A phenylalanine closes the target chain, at the end of a strand that forms a binding site together with nearby helices and loops. The target is a TonB family protein from Dokdonia, possibly a single domain of it, and the binder is a 72-residue minibinder that meets it with two helices. None of these binders has been made or assayed, so every structure and outcome is a prediction.

Target sequence: MKKILFVFALVAGITTMNAQEGVYMKKSTTLRLEEVPPTWPGCTGSINDKNNCLRQKLATHVVRNMKFPSDYQKGARVVVDMLINKEGKPVVNNITGGTPGMQKAVKTAIMTIPQLKPGNIGGTPKESKLKLPFTF

Starting binder: EIERIIRQLIIFIINAEMTIIFLKEDEEEGEDEEDRKIRLEAIGQYRIRIEWYKRTLRQLRELLKEEEEANQ

At the start, the binder's first helix lays I10, I11, I14 and M18 against the target helix carrying R55, A59 and V63 and the strand from L132 to F136. The second helix runs along the target's N-terminal region and also reaches F136. Each trial alters the running best and is compared with it.

Trial 1 swaps I to Y at position 11 and comes out behind in the prediction. The binder's I11, in the first helix, nestles against target A59, T60 and V63. The tyrosine variant cannot be placed reliably, so its contacts are unknown, but a large ring plausibly needs more room than these closely set helices allow. I11 stays.

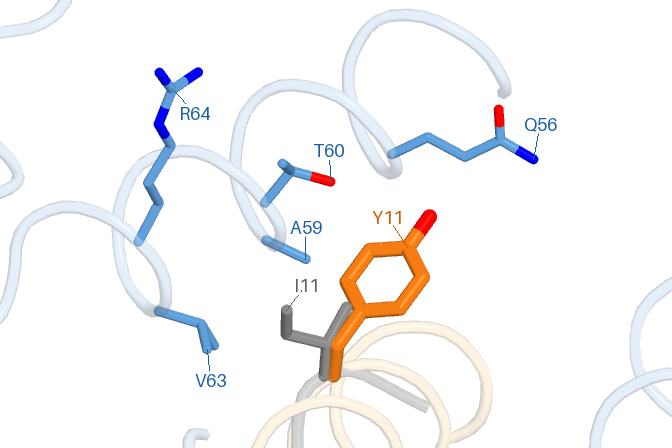
I to Y at position 11, with the old side chain in gray, the new one in orange and target Q56, A59, T60, V63 and R64 in blue. These views use one predicted model apiece and draw its polar contacts as dashes; the text follows the consensus of the predictions, so the two can differ.

Trial 2, I to M at position 10, is predicted to improve binding. Isoleucine here meets target V63, F68 and F136; methionine keeps them and adds F134, while binder I21 gains contact with target K131. A longer, unbranched side chain can probably bend further into this aromatic cluster than a stiff, branched one. M10 joins the running best.

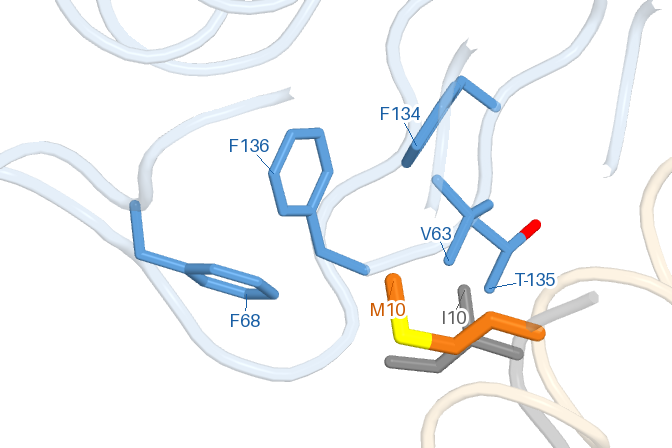
I to M at position 10, among target V63, F68, F134, T135 and F136.

Trial 3 changes L to K at position 57, in the second helix, and comes out far ahead in the prediction. Leucine only grazes target F136, whereas lysine donates a hydrogen bond to its backbone. A salt bridge between binder D35 and target K27 also appears in this comparison. The likely explanation is that exposed oxygens at the end of the target chain suit an amino group better than a hydrocarbon tip. K57 is carried forward with M10.

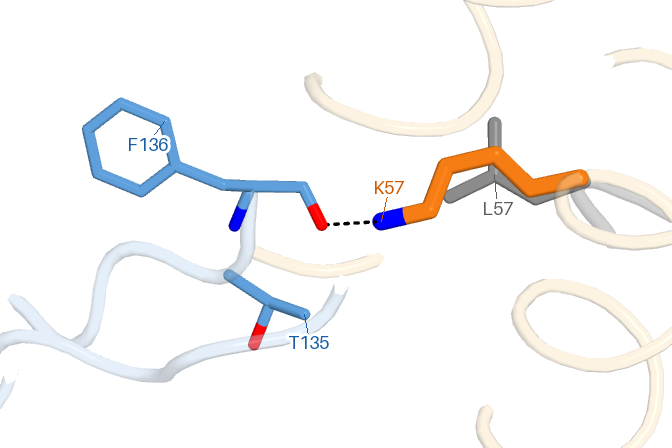
L to K at position 57, beside target T135 and F136.

In trial 4, I to A at position 38 leaves predicted binding about the same. The second-helix I38 has no lasting contact with the target, and alanine merely brushes target Y24. Binder D26 stops nestling against target K26, and the bridge from binder D35 to target K27 opens, with no evident net cost. The swap is not adopted in this trial.

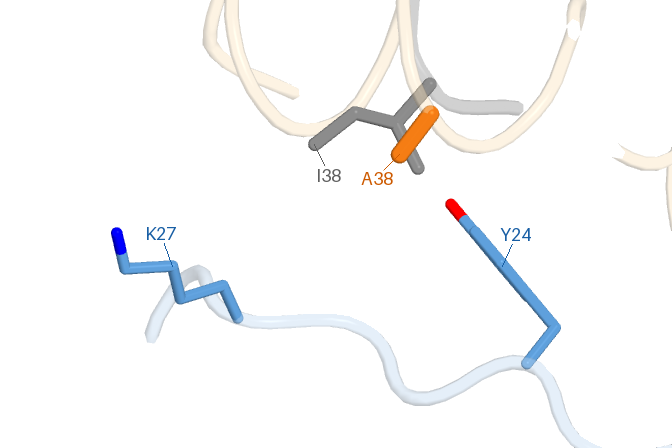
I to A at position 38, with target Y24 and K27.

Trial 5 swaps R to L at position 61 and is predicted to impair binding. R61 hydrogen bonds from the second helix to the backbone of target F136. Leucine cannot do that and leans on target K74 instead; the same D26 and D35 contacts as in trial 4 also go. Since losing those was tolerated there, the missing backbone bond is the likelier cause. R61 is retained.

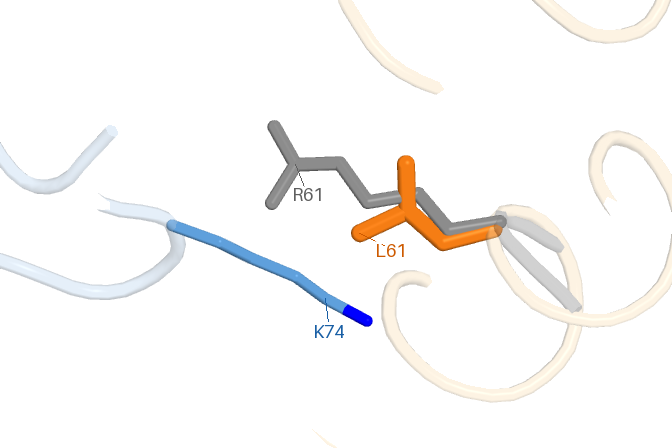
R to L at position 61 near target K74, with the old binder laid onto the new pose.

Trial 6, N to L at position 15, falls behind in the prediction. In the first helix, N15 lies against target R55 and hydrogen bonds to Q56. Leucine touches both and reaches target E21 and G22, but gives up the bond. Other contacts shift in both directions: binder I13 and E17 engage target T135, for example, while binder M10 loses target F134. Broader contact apparently does not repay the loss of a polar partner, and N15 stays.

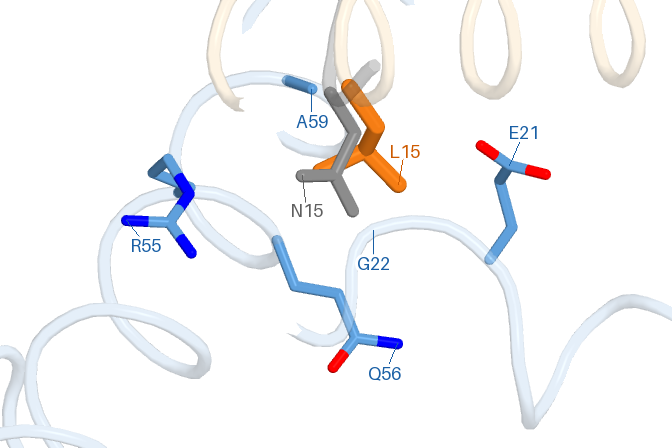
N to L at position 15, with target E21, G22, R55, Q56 and A59.

Trial 7 changes T to Q at position 19, a swap predicted to be damaging. Both side chains hydrogen bond to target R55, so the local contact does not explain the result. Elsewhere, gains at target T135 and M17 come with losses that include binder M10 on target F134 and the bond from binder Y53 to target E21. The longer glutamine may nudge the first helix out of position. T19 is kept.

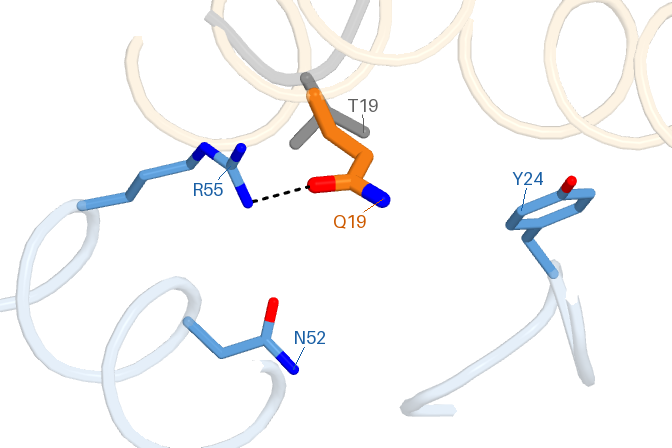
T to Q at position 19, near target Y24, N52 and R55.

Trial 8, T to W at position 56, comes out level in the prediction. Threonine in the second helix just skims target L10, while tryptophan rests on both L10 and M17, and binder N15 gains a bond to the backbone of target E21. Covering more of this hydrophobic helix brings no clear return, and the running best is unchanged.

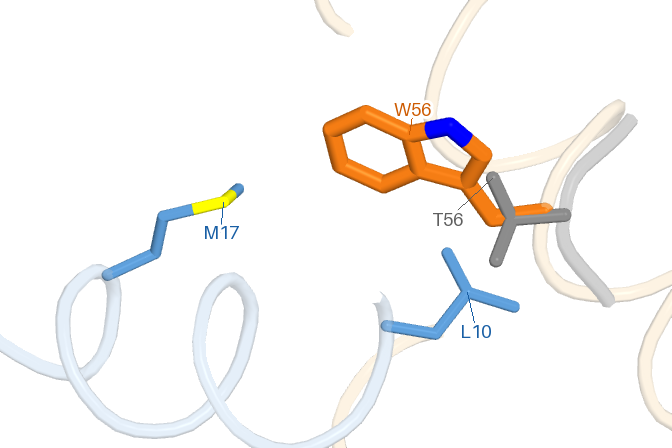
T to W at position 56, with target L10 and M17.

In trial 9, R to I at position 7 is predicted to be tolerated, without a gain. Near the start of the first helix, R7 lies along target V63 and hydrogen bonds to its backbone; isoleucine hardly reaches it. An exposed bond made by a flexible side chain may be worth little when water can take its place. R7 remains.

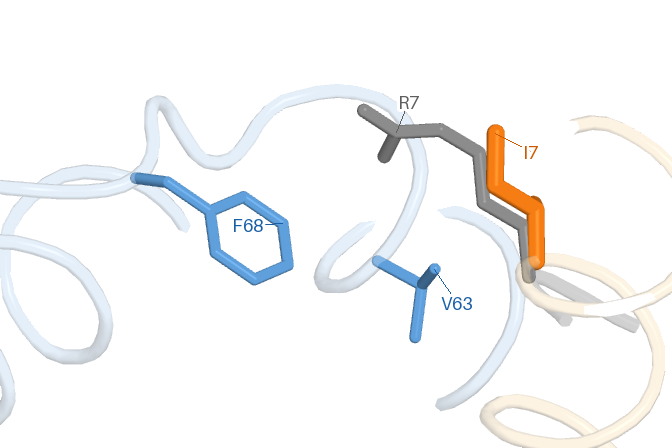
R to I at position 7, near target V63 and F68.

Trial 10 combines M to A at position 18 with L to W at position 63, and the pair comes out behind in the prediction. Binder M18 spans target R55, L132 and P133, but alanine reaches only R55. In the second helix, tryptophan keeps the leucine's contact with target K3 and adds F6 and V7. Among other shifts, binder M10 again loses target F134. A gap beside the target strand is a plausible cause, though neither swap is tested alone. Both are dropped.

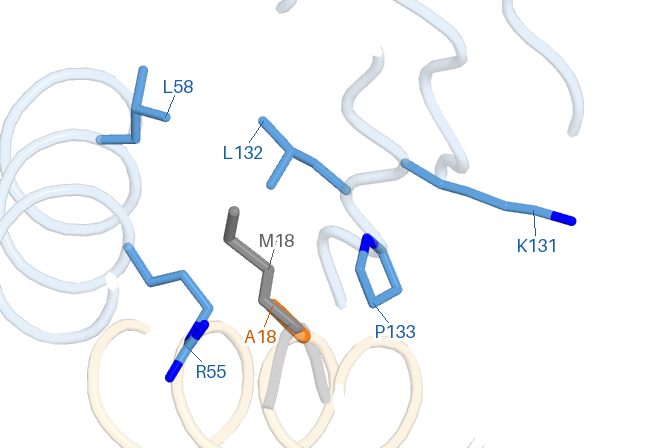
M to A at position 18, with target R55, L58, K131, L132 and P133.

Trial 11 pairs I to Y at position 14 with K to W at position 57 and is predicted to impair binding severely. The binder's I14 sits against target A59 and F134, and its K57 bonds to the backbone of target F136. The variant yields no trustworthy placement. Tyrosine could crowd a snug site, and tryptophan removes a charged donor, but the blame cannot be divided between them. Neither is kept.

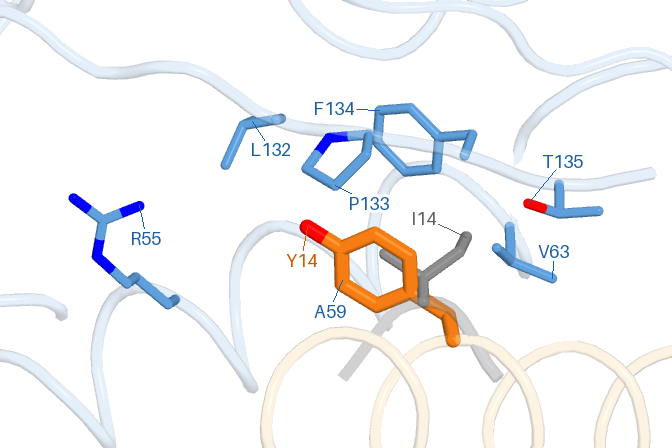
I to Y at position 14, with target R55, A59, V63 and L132 through T135.

Trial 12 makes two swaps, D to Q at position 26 and I to A at position 38, which together are predicted to be advantageous. The first-helix D26 forms a salt bridge with target K26, which glutamine only brushes. Position 38 has no persistent contact either way, and the bridge from binder D35 to target K27 is lost. These contacts do not account for the gain. Because A38 alone was neutral on the same running best, Q26 or the combination seems responsible. Both are carried forward.

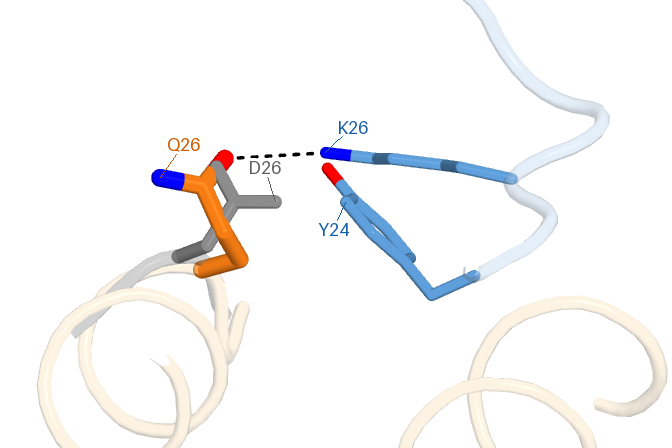
D to Q at position 26, beside target Y24 and K26.

Trial 13, M to E at position 18, comes out far behind in the prediction. Methionine now contacts target R55 and L132. Glutamate forms a salt bridge with R55 and touches P133, but leaves L132. Binder N15 also loses its hold on target R55 and Q56, and binder M10 slips off target F134. The new bridge probably cannot pay for placing a charge in a partly hydrophobic space. A need for nonpolar bulk here would fit the alanine variant too. M18 stays.

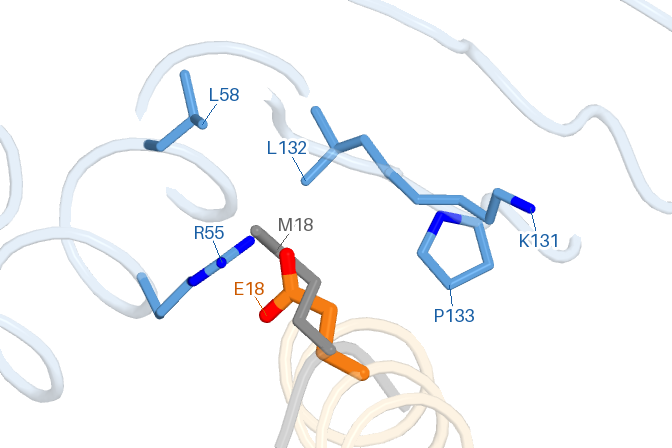
M to E at position 18, with target R55, L58, K131, L132 and P133.

Trial 14 joins D to Y at position 35 with E to D at position 66, and the prediction hardly moves. Tyrosine settles against target K26 and K27, which aspartate only skirts, while neither acid at position 66 engages the target consistently. Both ends of the second helix appear peripheral, and neither swap is taken up.

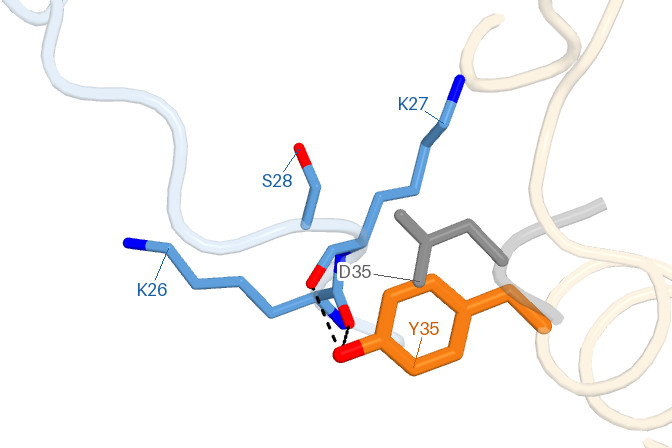
D to Y at position 35, near target K26, K27 and S28.

In trial 15, M to W at position 10 is predicted to be damaging. Methionine in the running best meets target V63, F68 and F134. Tryptophan trades F134 for T135 and F136 and bonds to the T135 backbone, but binder K57 and R61 both lose their bonds to target F136. The bulky ring seems to disturb the chain end that the second helix holds, and like isoleucine it misses F134. M10 is retained.

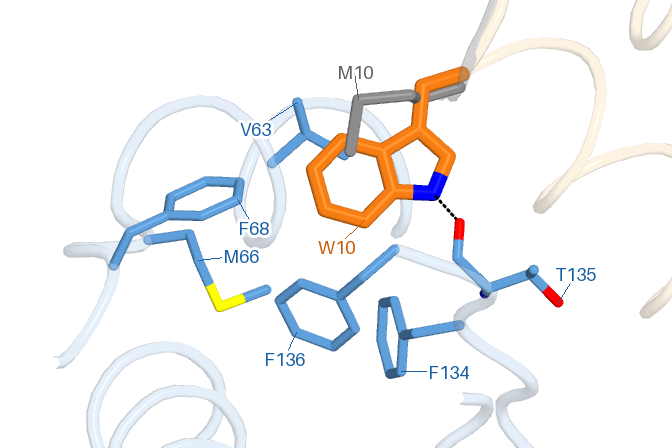
M to W at position 10, among target V63, M66, F68, F134, T135 and F136.

Trial 16 swaps F to L at position 12 with no appreciable change in predicted binding. The first-helix phenylalanine touches the target's I14 and N18, and the smaller leucine keeps only N18. The ring's extra reach seems dispensable, but with nothing gained, F12 stays.

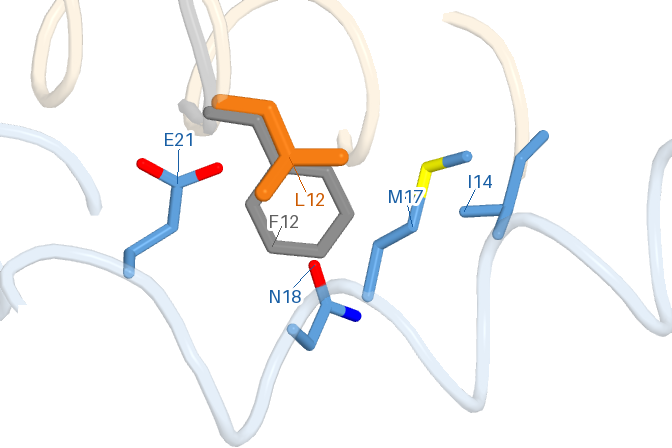
F to L at position 12, with target I14, M17, N18 and E21.

Trial 17, L to E at position 63, is predicted to be neutral. Leucine rests against target K3, whereas glutamate finds no stable partner, despite that nearby positive charge. This second-helix position probably contributes little, and L63 remains.

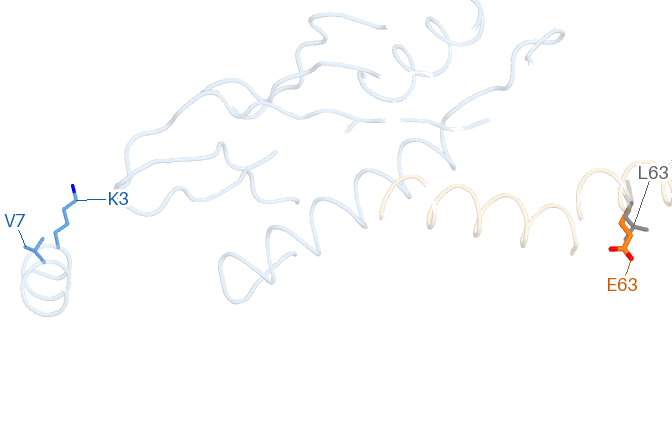
L to E at position 63, near target K3 and V7.

The best design overall is the one from trial 12, which carries M10, Q26, A38 and K57 and comes out far ahead of the start in the prediction. Its interface is modelled with confidence.

Final binder: EIERIIRQLMIFIINAEMTIIFLKEQEEEGEDEEDRKARLEAIGQYRIRIEWYKRTKRQLRELLKEEEEANQ

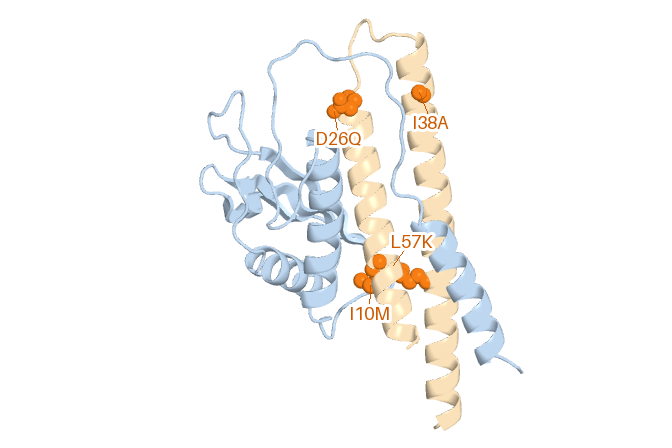
The whole final complex, with the target in pale blue, the binder in pale orange and the side chains that differ from the start as orange spheres.

Against this target, the predictions favor a first helix with medium-sized nonpolar side chains at its core: flexible M10 reaching target F134, I11 and I14 against the helix around target A59, and M18 spanning target R55 and L132. Beside them, short polar N15 and T19 suit target Q56 and R55. From the second helix, they favor long, positively charged donors, K57 and R61, directed at the backbone of target F136. Q26 with A38 is also preferred, for reasons the contacts leave open, while the swaps tried at binder positions 7, 12, 35, 56 and 66, and glutamate at 63, make little difference. The predictions argue against large rings at positions 10 and 11, a negative charge at 18, lengthening T19 to glutamine, and trading the hydrogen bonds at 15 or 61 for hydrophobic contact.